The target, 30S ribosomal protein S26e from Bastillevirinae: MQSKQQVLKKRKYLFSIAKTRNSFNKGDKRVHTPRICSACGRALAEFSPDKQKYVTAVTHFHCKIESYVSLNVCKDVQSCYRYLKKKGELEDGNGG

The starting nanobody: EVQLVESGGGVVQPGGSLRLSCAASGFHLFLYNIYWYRQAAGIERELIASIEGFIDLKYVDSVKGRFTISRDNSENTMYLQMNSLRAEDTGLYYCARSKNYGSSSKGKDRYWGQGTLVTVSS

Predicted starting complex, target first:
Amino acid sequence: MQSKQQVLKKRKYLFSIAKTRNSFNKGDKRVHTPRICSACGRALAEFSPDKQKYVTAVTHFHCKIESYVSLNVCKDVQSCYRYLKKKGELEDGNGG
Amino acid sequence: EVQLVESGGGVVQPGGSLRLSCAASGFHLFLYNIYWYRQAAGIERELIASIEGFIDLKYVDSVKGRFTISRDNSENTMYLQMNSLRAEDTGLYYCARSKNYGSSSKGKDRYWGQGTLVTVSS
């Protein structure tokens, strides 16, 4: 279970240590491996059996941390919230 | 090759302190959920502390306020500072990481260190 505040803290931390942040829109074919969101666990790039290649399934940032270390996160934080809510893994946030 | 090497175990009196280290090689610690477990004789390994999702520190109730988990990214080393030690803290202490990187690792599979022995006795 994660609160919205915990998701935001994870995203802010990732952005603070990332050296670059590149956007991959849904449908982007530059992906060649599975990708998951580091904040919520949502699959971001999946292999398409019909196309025999990986395709970006969810618009996301690709964040380079070090020379060969990269992490990915949903571009829109609401995507994280919707995914966690659908799985029953989103806690109630503050009363606001 | 993925390796985790614990050190810092030893014999201390009740009320004493120890600092355990877990040196990682072959991967960057910060990318993974990382854990301290302990195992007393005849008992299953018990998760006692973790850093999950980069920044989420968690402890079991029996060690809260006495133990502190931390990570030094530049040294690629995790620590467990153990204060106010009690006899029931005696056991083998293991560091571990999740199998896959990122906050989404849900499996119980772990990469384990070899363990370091902590004995709390008068």
């Amino acid at each position: 279970m994660q609160s919205k505040q915990q998701v935001l803290k994870k995203r802010k931390y990732l952005f603070s240590i990332a050296k670059t942040r590149n956007s991959f829109n849904k449908g982007d074919k530059r992906v060649h491996t599975p990708r998951i969101c580091s904040a919520c666990g949502r699959a971001l790039a999946e292999f398409s059996p019909d196309k025999q290649k990986y395709v970006t399934a969810v618009t996301h940032f690709h964040c380079k941390i070090e020379s060969y270390v990269s992490l990915n996160v949903c571009k829109d934080v609401q995507s994280c919230y919707r995914y966690l809510k659908k799985k029953g893994e989103l806690e109630d946030g503050n009363g606001g | 090759e993925v390796q985790l090497v614990e050190s810092g175990g030893g014999v201390v009196q009740p009320g004493g302190s120890l600092r355990l280290s877990c040196a990682a090689s072959g991967f960057h610690l910060f990318l993974y959920n990382i854990y301290w477990y302990r195992q007393a004789a005849g008992i299953e390994r018990e998760l006692i502390a973790s850093i999950e999702g980069f920044i989420d520190l968690k402890y079991v109730d029996s060690v809260k306020g006495r133990f502190t988990i931390s990570r030094d990214n530049s040294e690629n080393t995790m620590y467990l500072q153990m204060n106010s030690l009690r006899a029931e803290d005696t056991g083998l202490y293991y560091c571990a990481r999740s199998k896959n990187y990122g906050s989404s690792s849900k499996g119980k599979d772990r990469y384990w260190g070899q363990g370091t022995l902590v004995t709390v006795s008068s």

The site on the target takes in helical residues K9, K10, Y13, L14 and I17, strand residues I65, E66, V69 and L71, and loop residue S38. Numbering runs sequentially along each chain, without an antibody scheme. The structures and binding effects that follow, however plausible, are computed predictions rather than measurements.

Problem. The starting nanobody is our current lead. What is the expected effect of H28R, in CDR1?

Solution. It is expected to enhance binding greatly. The starting design has no reliable pose, whereas this mutant docks with its R28 lying against target E66 in a salt bridge. Arginine is longer than histidine and more dependably charged, which probably suits this acidic partner. H28R is carried forward.

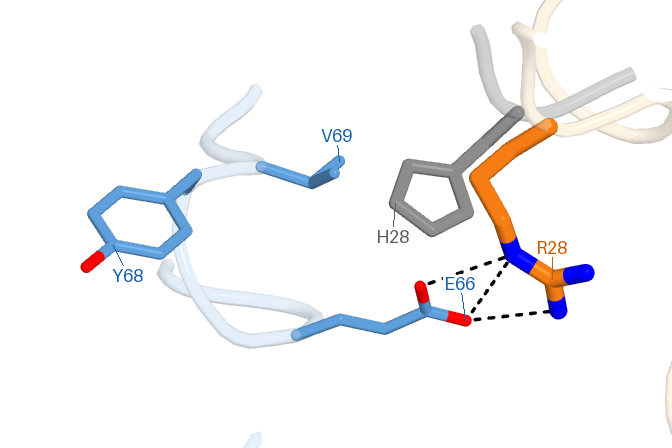
H28R beside target E66, Y68 and V69, with the old side chain gray, the new one orange and target residues blue. These views use one predicted model apiece and draw its polar contacts as dashes; the text follows the consensus of the predictions, so the two can differ.

Problem. How does N100I, in CDR3, affect affinity?

Solution. Predicted affinity increases. Neither side chain holds a steady target contact, so local contacts do not explain the gain. The pose shifts: binder L31, F54 and Y101 leave target L71, while F54 meets target K10, and Y101 reaches target I36 and hydrogen-bonds to the S38 backbone. N100I joins the current lead.

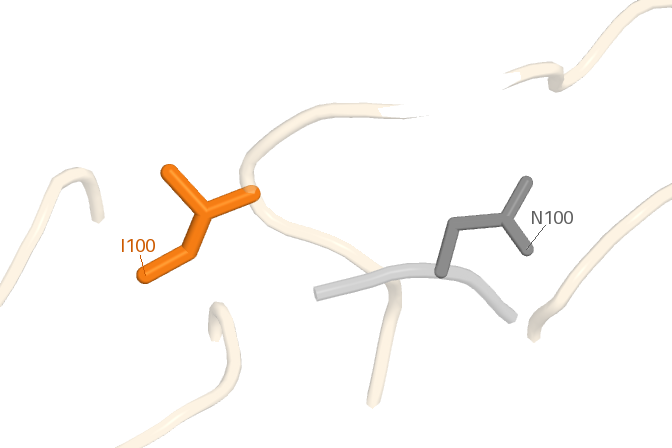
N100I, with the old binder laid onto the new pose and no target residue close enough to draw.

Problem. Does R28S/Y101G, spanning CDR1 and CDR3, raise, lower or preserve binding?

Solution. It lowers predicted binding sharply, and no dependable pose remains. Binder R28 supplied the salt bridge to target E66, while Y101 rested on target I36, S38, C40 and G41 and hydrogen-bonded to the backbone there. Either loss could matter, and this mutant cannot separate them.

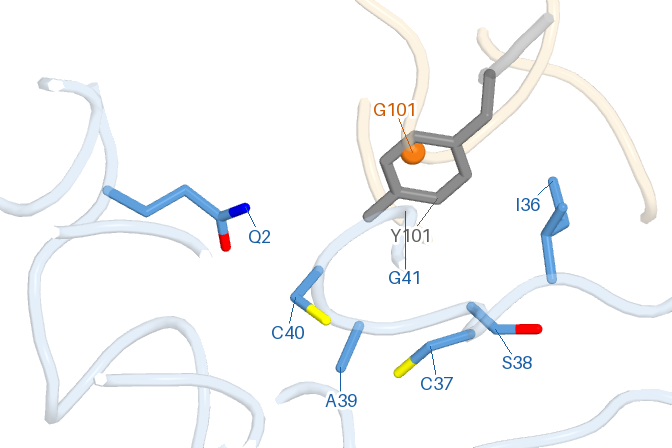
The Y101G edit beside target Q2 and residues I36 through G41.

Problem. Should the F54L mutant, edited in CDR2, bind worse than the current lead?

Solution. Yes, it is predicted to bind far worse. The phenylalanine sits against target K10, Y13, L14 and S38, but leucine only grazes Y13, S38 and L71. This pose seems to rely on the broad ring, and new contacts elsewhere, including a salt bridge from binder D56 to target K9, do not compensate.

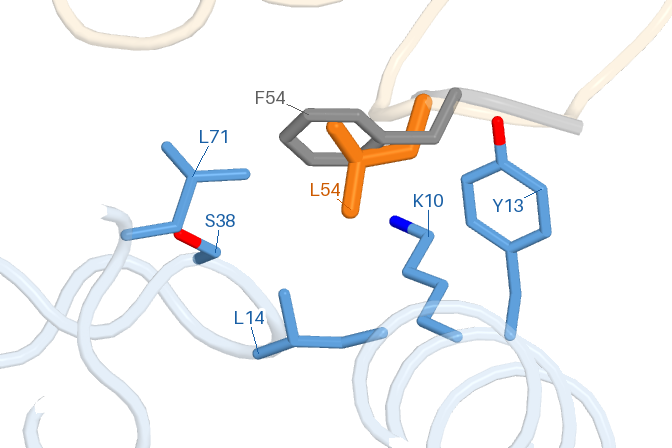
F54L among target K10, Y13, L14, S38 and L71.

Problem. What should we expect from L31I, in CDR1?

Solution. Expect diminished binding. Isoleucine keeps leucine's contact with target V69 and adds target L71, which binder F54 now also touches. However, binder Y101 loses its hydrogen bond to the target S38 backbone. Branching nearer the backbone may nudge the interface out of alignment.

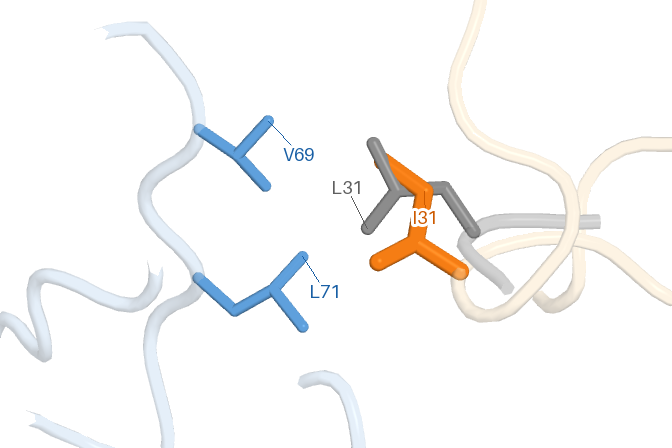
L31I beside target V69 and L71.

Problem. What happens to affinity with F30L/F54G, in CDR1 and CDR2?

Solution. Computed affinity increases. Binder F30 lay on target I17, I65 and E66; L30 keeps I17 and makes a backbone hydrogen bond to target Y13. Binder G54 gives up the ring's packing and merely brushes Y13.

The pose shifts, bringing binder I100 onto target Y13 and binder D56 into a salt bridge with target K9. Binder L31 loses its packing on target V69, as does binder I55 on target K9 and K10. Smaller side chains may permit a new seating that no longer needs the ring, though neither edit can be credited alone. Both are carried forward.

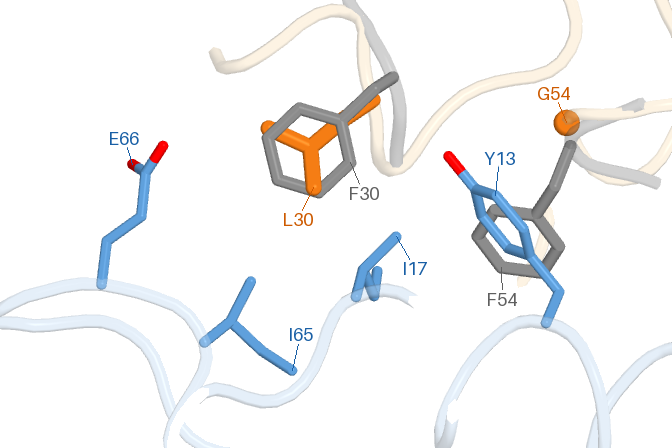
F30L/F54G near target Y13, I17, I65 and E66, with the old binder laid onto the new pose.

Problem. Does Y101G alone, in CDR3, raise, lower or preserve binding?

Solution. It lowers modelled binding greatly, leaving no reliable pose. In the current lead, binder Y101 nestles against target K10, Y13, S38 and L71 and hydrogen-bonds to the backbone of K10 and L14. Glycine has neither ring nor hydroxyl, so the edit probably removes an anchor.

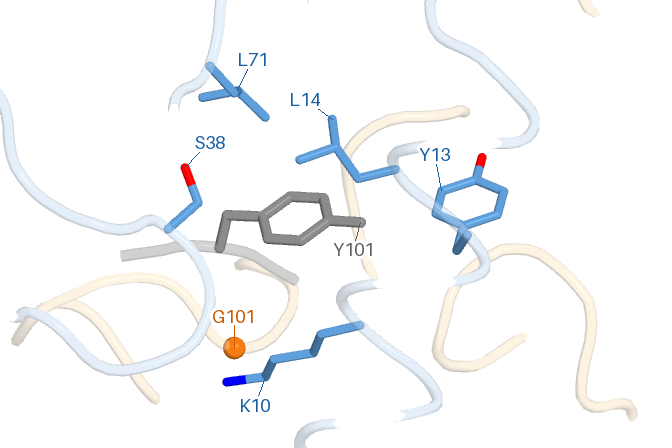
Y101G laid onto the earlier pose, among target K10, Y13, L14, S38 and L71.

Problem. Should G53L, in CDR2, leave binding worse than in the current lead?

Solution. Yes, far worse by prediction. The glycine just skims target Y13, while leucine presses against target K9 and K10, and binder D56 loses its salt bridge to K9. The added bulk may crowd CDR2 where it approaches the helix.

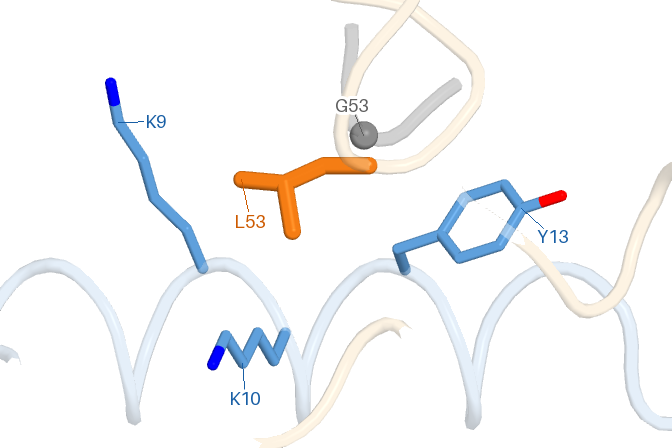
G53L beside target K9, K10 and Y13.

Problem. What is the expected effect of G53E at the same position?

Solution. It is expected to diminish binding. Glutamate also trades the light touch on target Y13 for packing against K9 and K10. Its negative charge may suit those lysines and soften the penalty relative to leucine, but glycine still fares best.

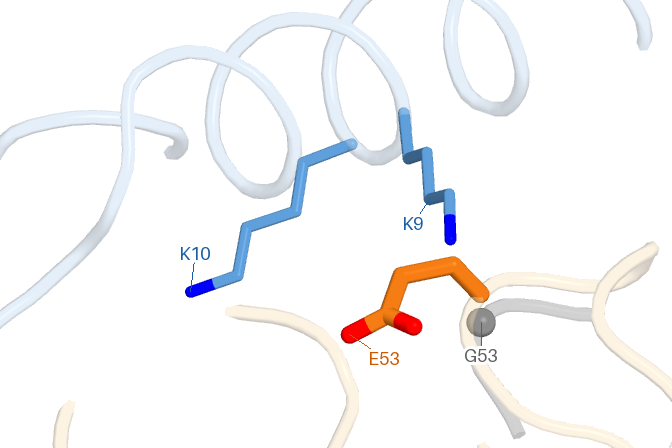
G53E beside target K9 and K10.

Problem. How does affinity respond to L31R, in CDR1?

Solution. Predicted affinity decreases steeply, and the mutant finds no convincing pose. Binder L31 only lightly touches target I17, V69 and L71, but all three are hydrophobic. A long, charged side chain is probably hard to accommodate beside them.

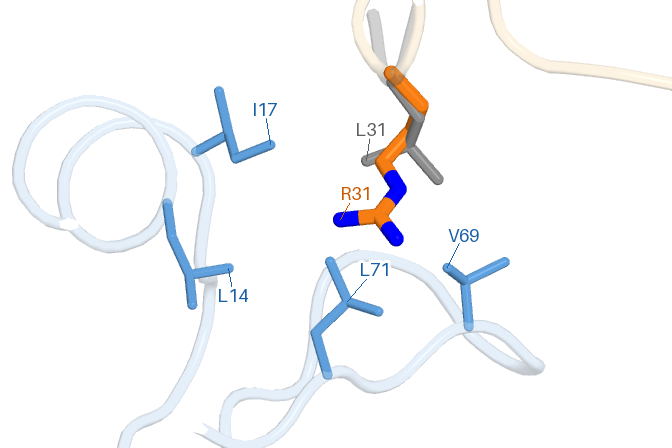
L31R laid onto the earlier pose, near target L14, I17, V69 and L71.

Problem. Does G53L/K106R, in CDR2 and CDR3, raise, lower or preserve binding?

Solution. It lowers computed binding greatly, with no trustworthy pose. Binder G53 sat lightly against target Y13, and binder K106 had no stable contact. G53L is already very costly alone, so it could account for the result without any contribution from K106R.

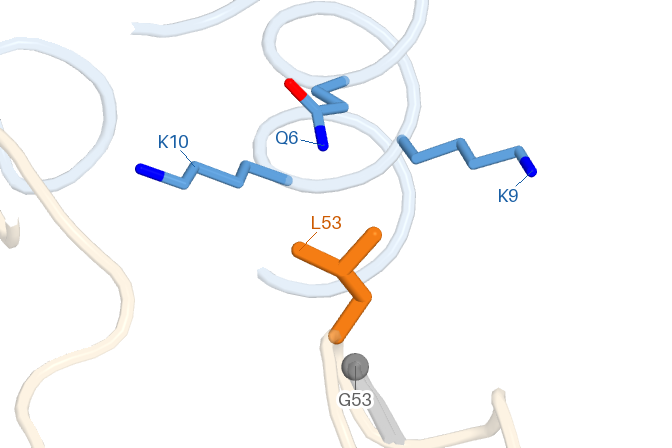
The G53L edit near target Q6, K9 and K10.

Problem. Should the D56K mutant, edited in CDR2, bind worse than the current lead?

Solution. No, it is predicted to bind about the same. The salt bridge to target K9 disappears, the new lysine finds no steady partner, and binder framework residue R71 loses its hydrogen bond to target Y13. Both contacts appear dispensable, perhaps because water competes for them. The current lead stays.

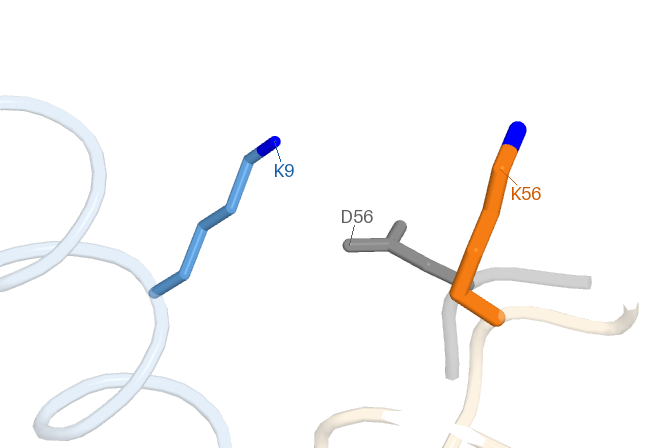
D56K beside target K9.

Problem. What effect do we expect from Y101L, in CDR3?

Solution. Expect much weaker binding. Leucine still touches target K10, L14 and S38, but lacks tyrosine's hydrogen bonds to the target backbone and its packing on Y13 and L71. Binder R71 also loses its bond to target Y13, and a new backbone bond from binder G102 to target S38 does not make up the difference. Hydrophobic bulk alone seems insufficient.

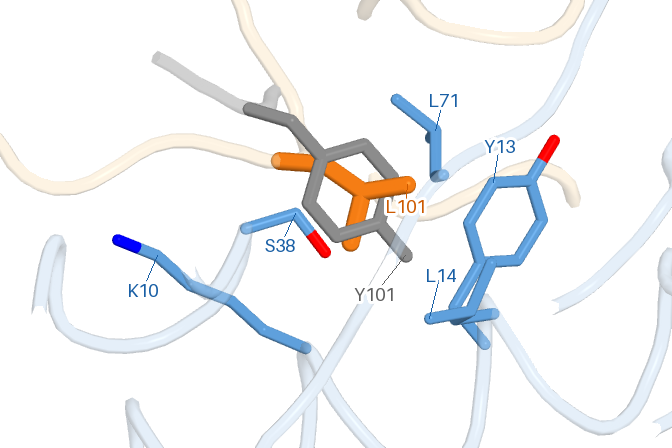
Y101L among target K10, Y13, L14, S38 and L71.

Problem. What does D56P, in CDR2, do to affinity?

Solution. Modelled affinity decreases. Proline makes no lasting contact, the salt bridge to target K9 goes, and the pose shifts. Since D56K loses that bridge without evident cost, proline's restriction of the backbone is the likelier cause.

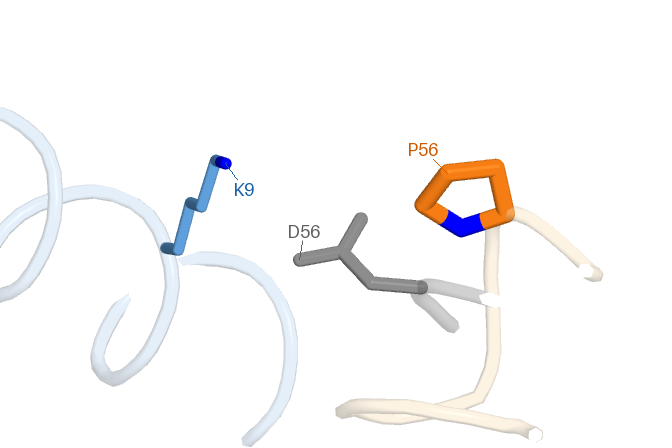
D56P beside target K9.

Problem. Does I100G, in CDR3, raise, lower or preserve binding?

Solution. It lowers predicted binding sharply, and no reliable pose emerges. Binder I100 had no steady contact when it first appeared, but in the current lead it rests on target Y13. Glycine removes that packing and may also loosen the loop that carries binder Y101.

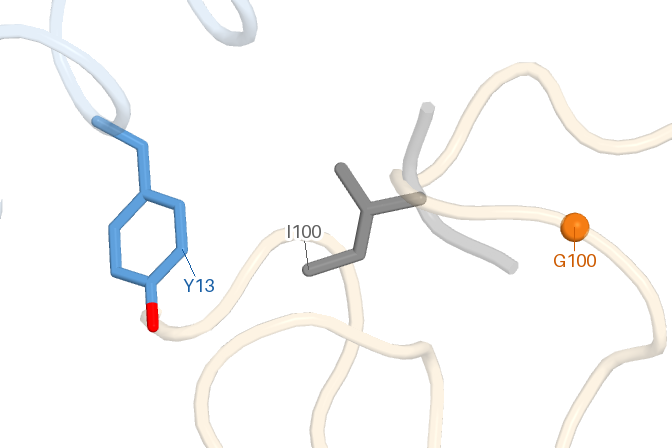
I100G laid onto the earlier pose, beside target Y13.

Problem. Should the G53L/Y101G mutant, edited in CDR2 and CDR3, bind worse than the current lead?

Solution. Yes, it is computed to bind far worse, and it has no settled pose. Each edit is very damaging alone. Together they presumably crowd the target helix while removing the tyrosine's packing and hydrogen bonds.

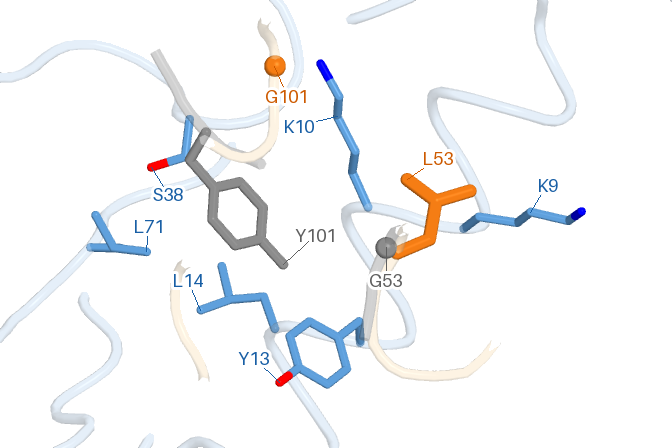
G53L/Y101G laid onto the earlier pose, near target K9, K10, Y13, L14, S38 and L71.

Problem. What is the expected effect of R28S alone, in CDR1?

Solution. It is expected to diminish binding. Serine still hydrogen-bonds to target E66, but arginine offered both packing and a salt bridge. A short, neutral side chain appears to be only a partial substitute.

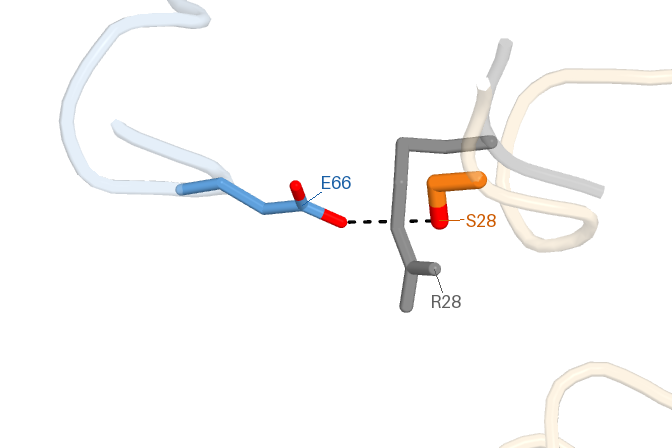
R28S beside target E66.

Problem. How does G53L/K108G, in CDR2 and CDR3, affect affinity?

Solution. Predicted affinity decreases greatly. Where binder G53 skimmed target Y13, L53 meets target Q6 and K10 in a shifted pose. Binder D56 loses its bridge to target K9, and binder Y101 loses both its packing and its hydrogen bond with target K10. Binder position 108 has no steady contact before or after, so G53L, harmful alone, is the likelier cause.

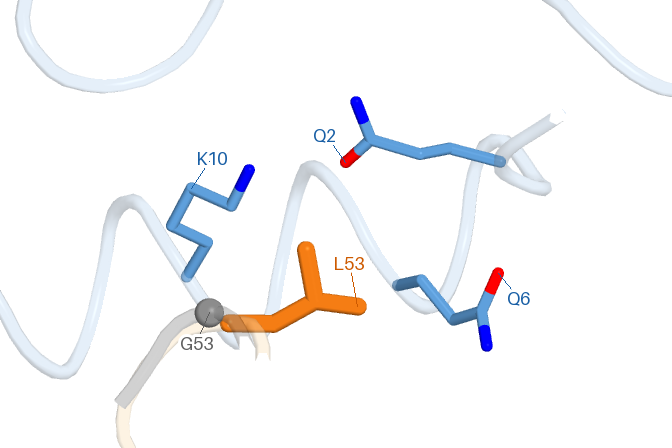
The G53L edit near target Q2, Q6 and K10, with the old binder laid onto the new pose.

The best design overall is H28R/F30L/F54G/N100I. It is predicted to bind far better than the start, with moderate confidence in its modelled interface.

Its sequence: EVQLVESGGGVVQPGGSLRLSCAASGFRLLLYNIYWYRQAAGIERELIASIEGGIDLKYVDSVKGRFTISRDNSENTMYLQMNSLRAEDTGLYYCARSKIYGSSSKGKDRYWGQGTLVTVSS

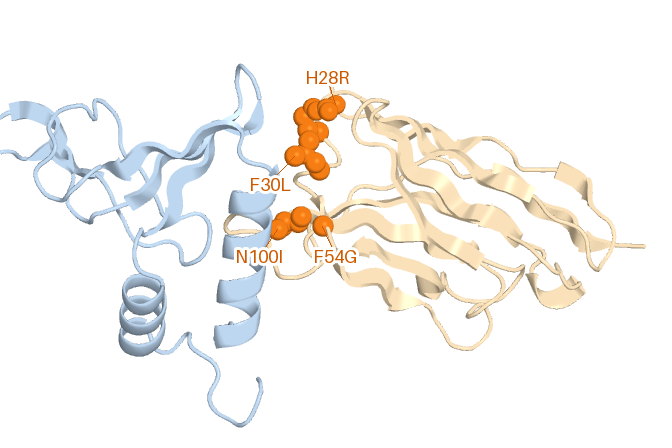
The whole final complex, with the target pale blue, the binder pale orange and side chains that differ from the start as orange spheres.

What, then, does this target want? The predictions favor a binder gathered around target Y13, which is contacted by binder L30, I55, R71, I100 and Y101. CDR3 carries much of the load, with tyrosine at 101 for ring packing and hydrogen bonds to the target backbone, and hydrophobic isoleucine at 100. In CDR1, they favor arginine at 28 to pair with target E66, and leucine at 30 against target I17, an edit tested only together with glycine at 54.

They disfavor replacing binder G53 with leucine or glutamate, swapping L31 for isoleucine or arginine, and trimming I100 or Y101. Binder position 56 tolerates either charge in these models, but proline there is best avoided.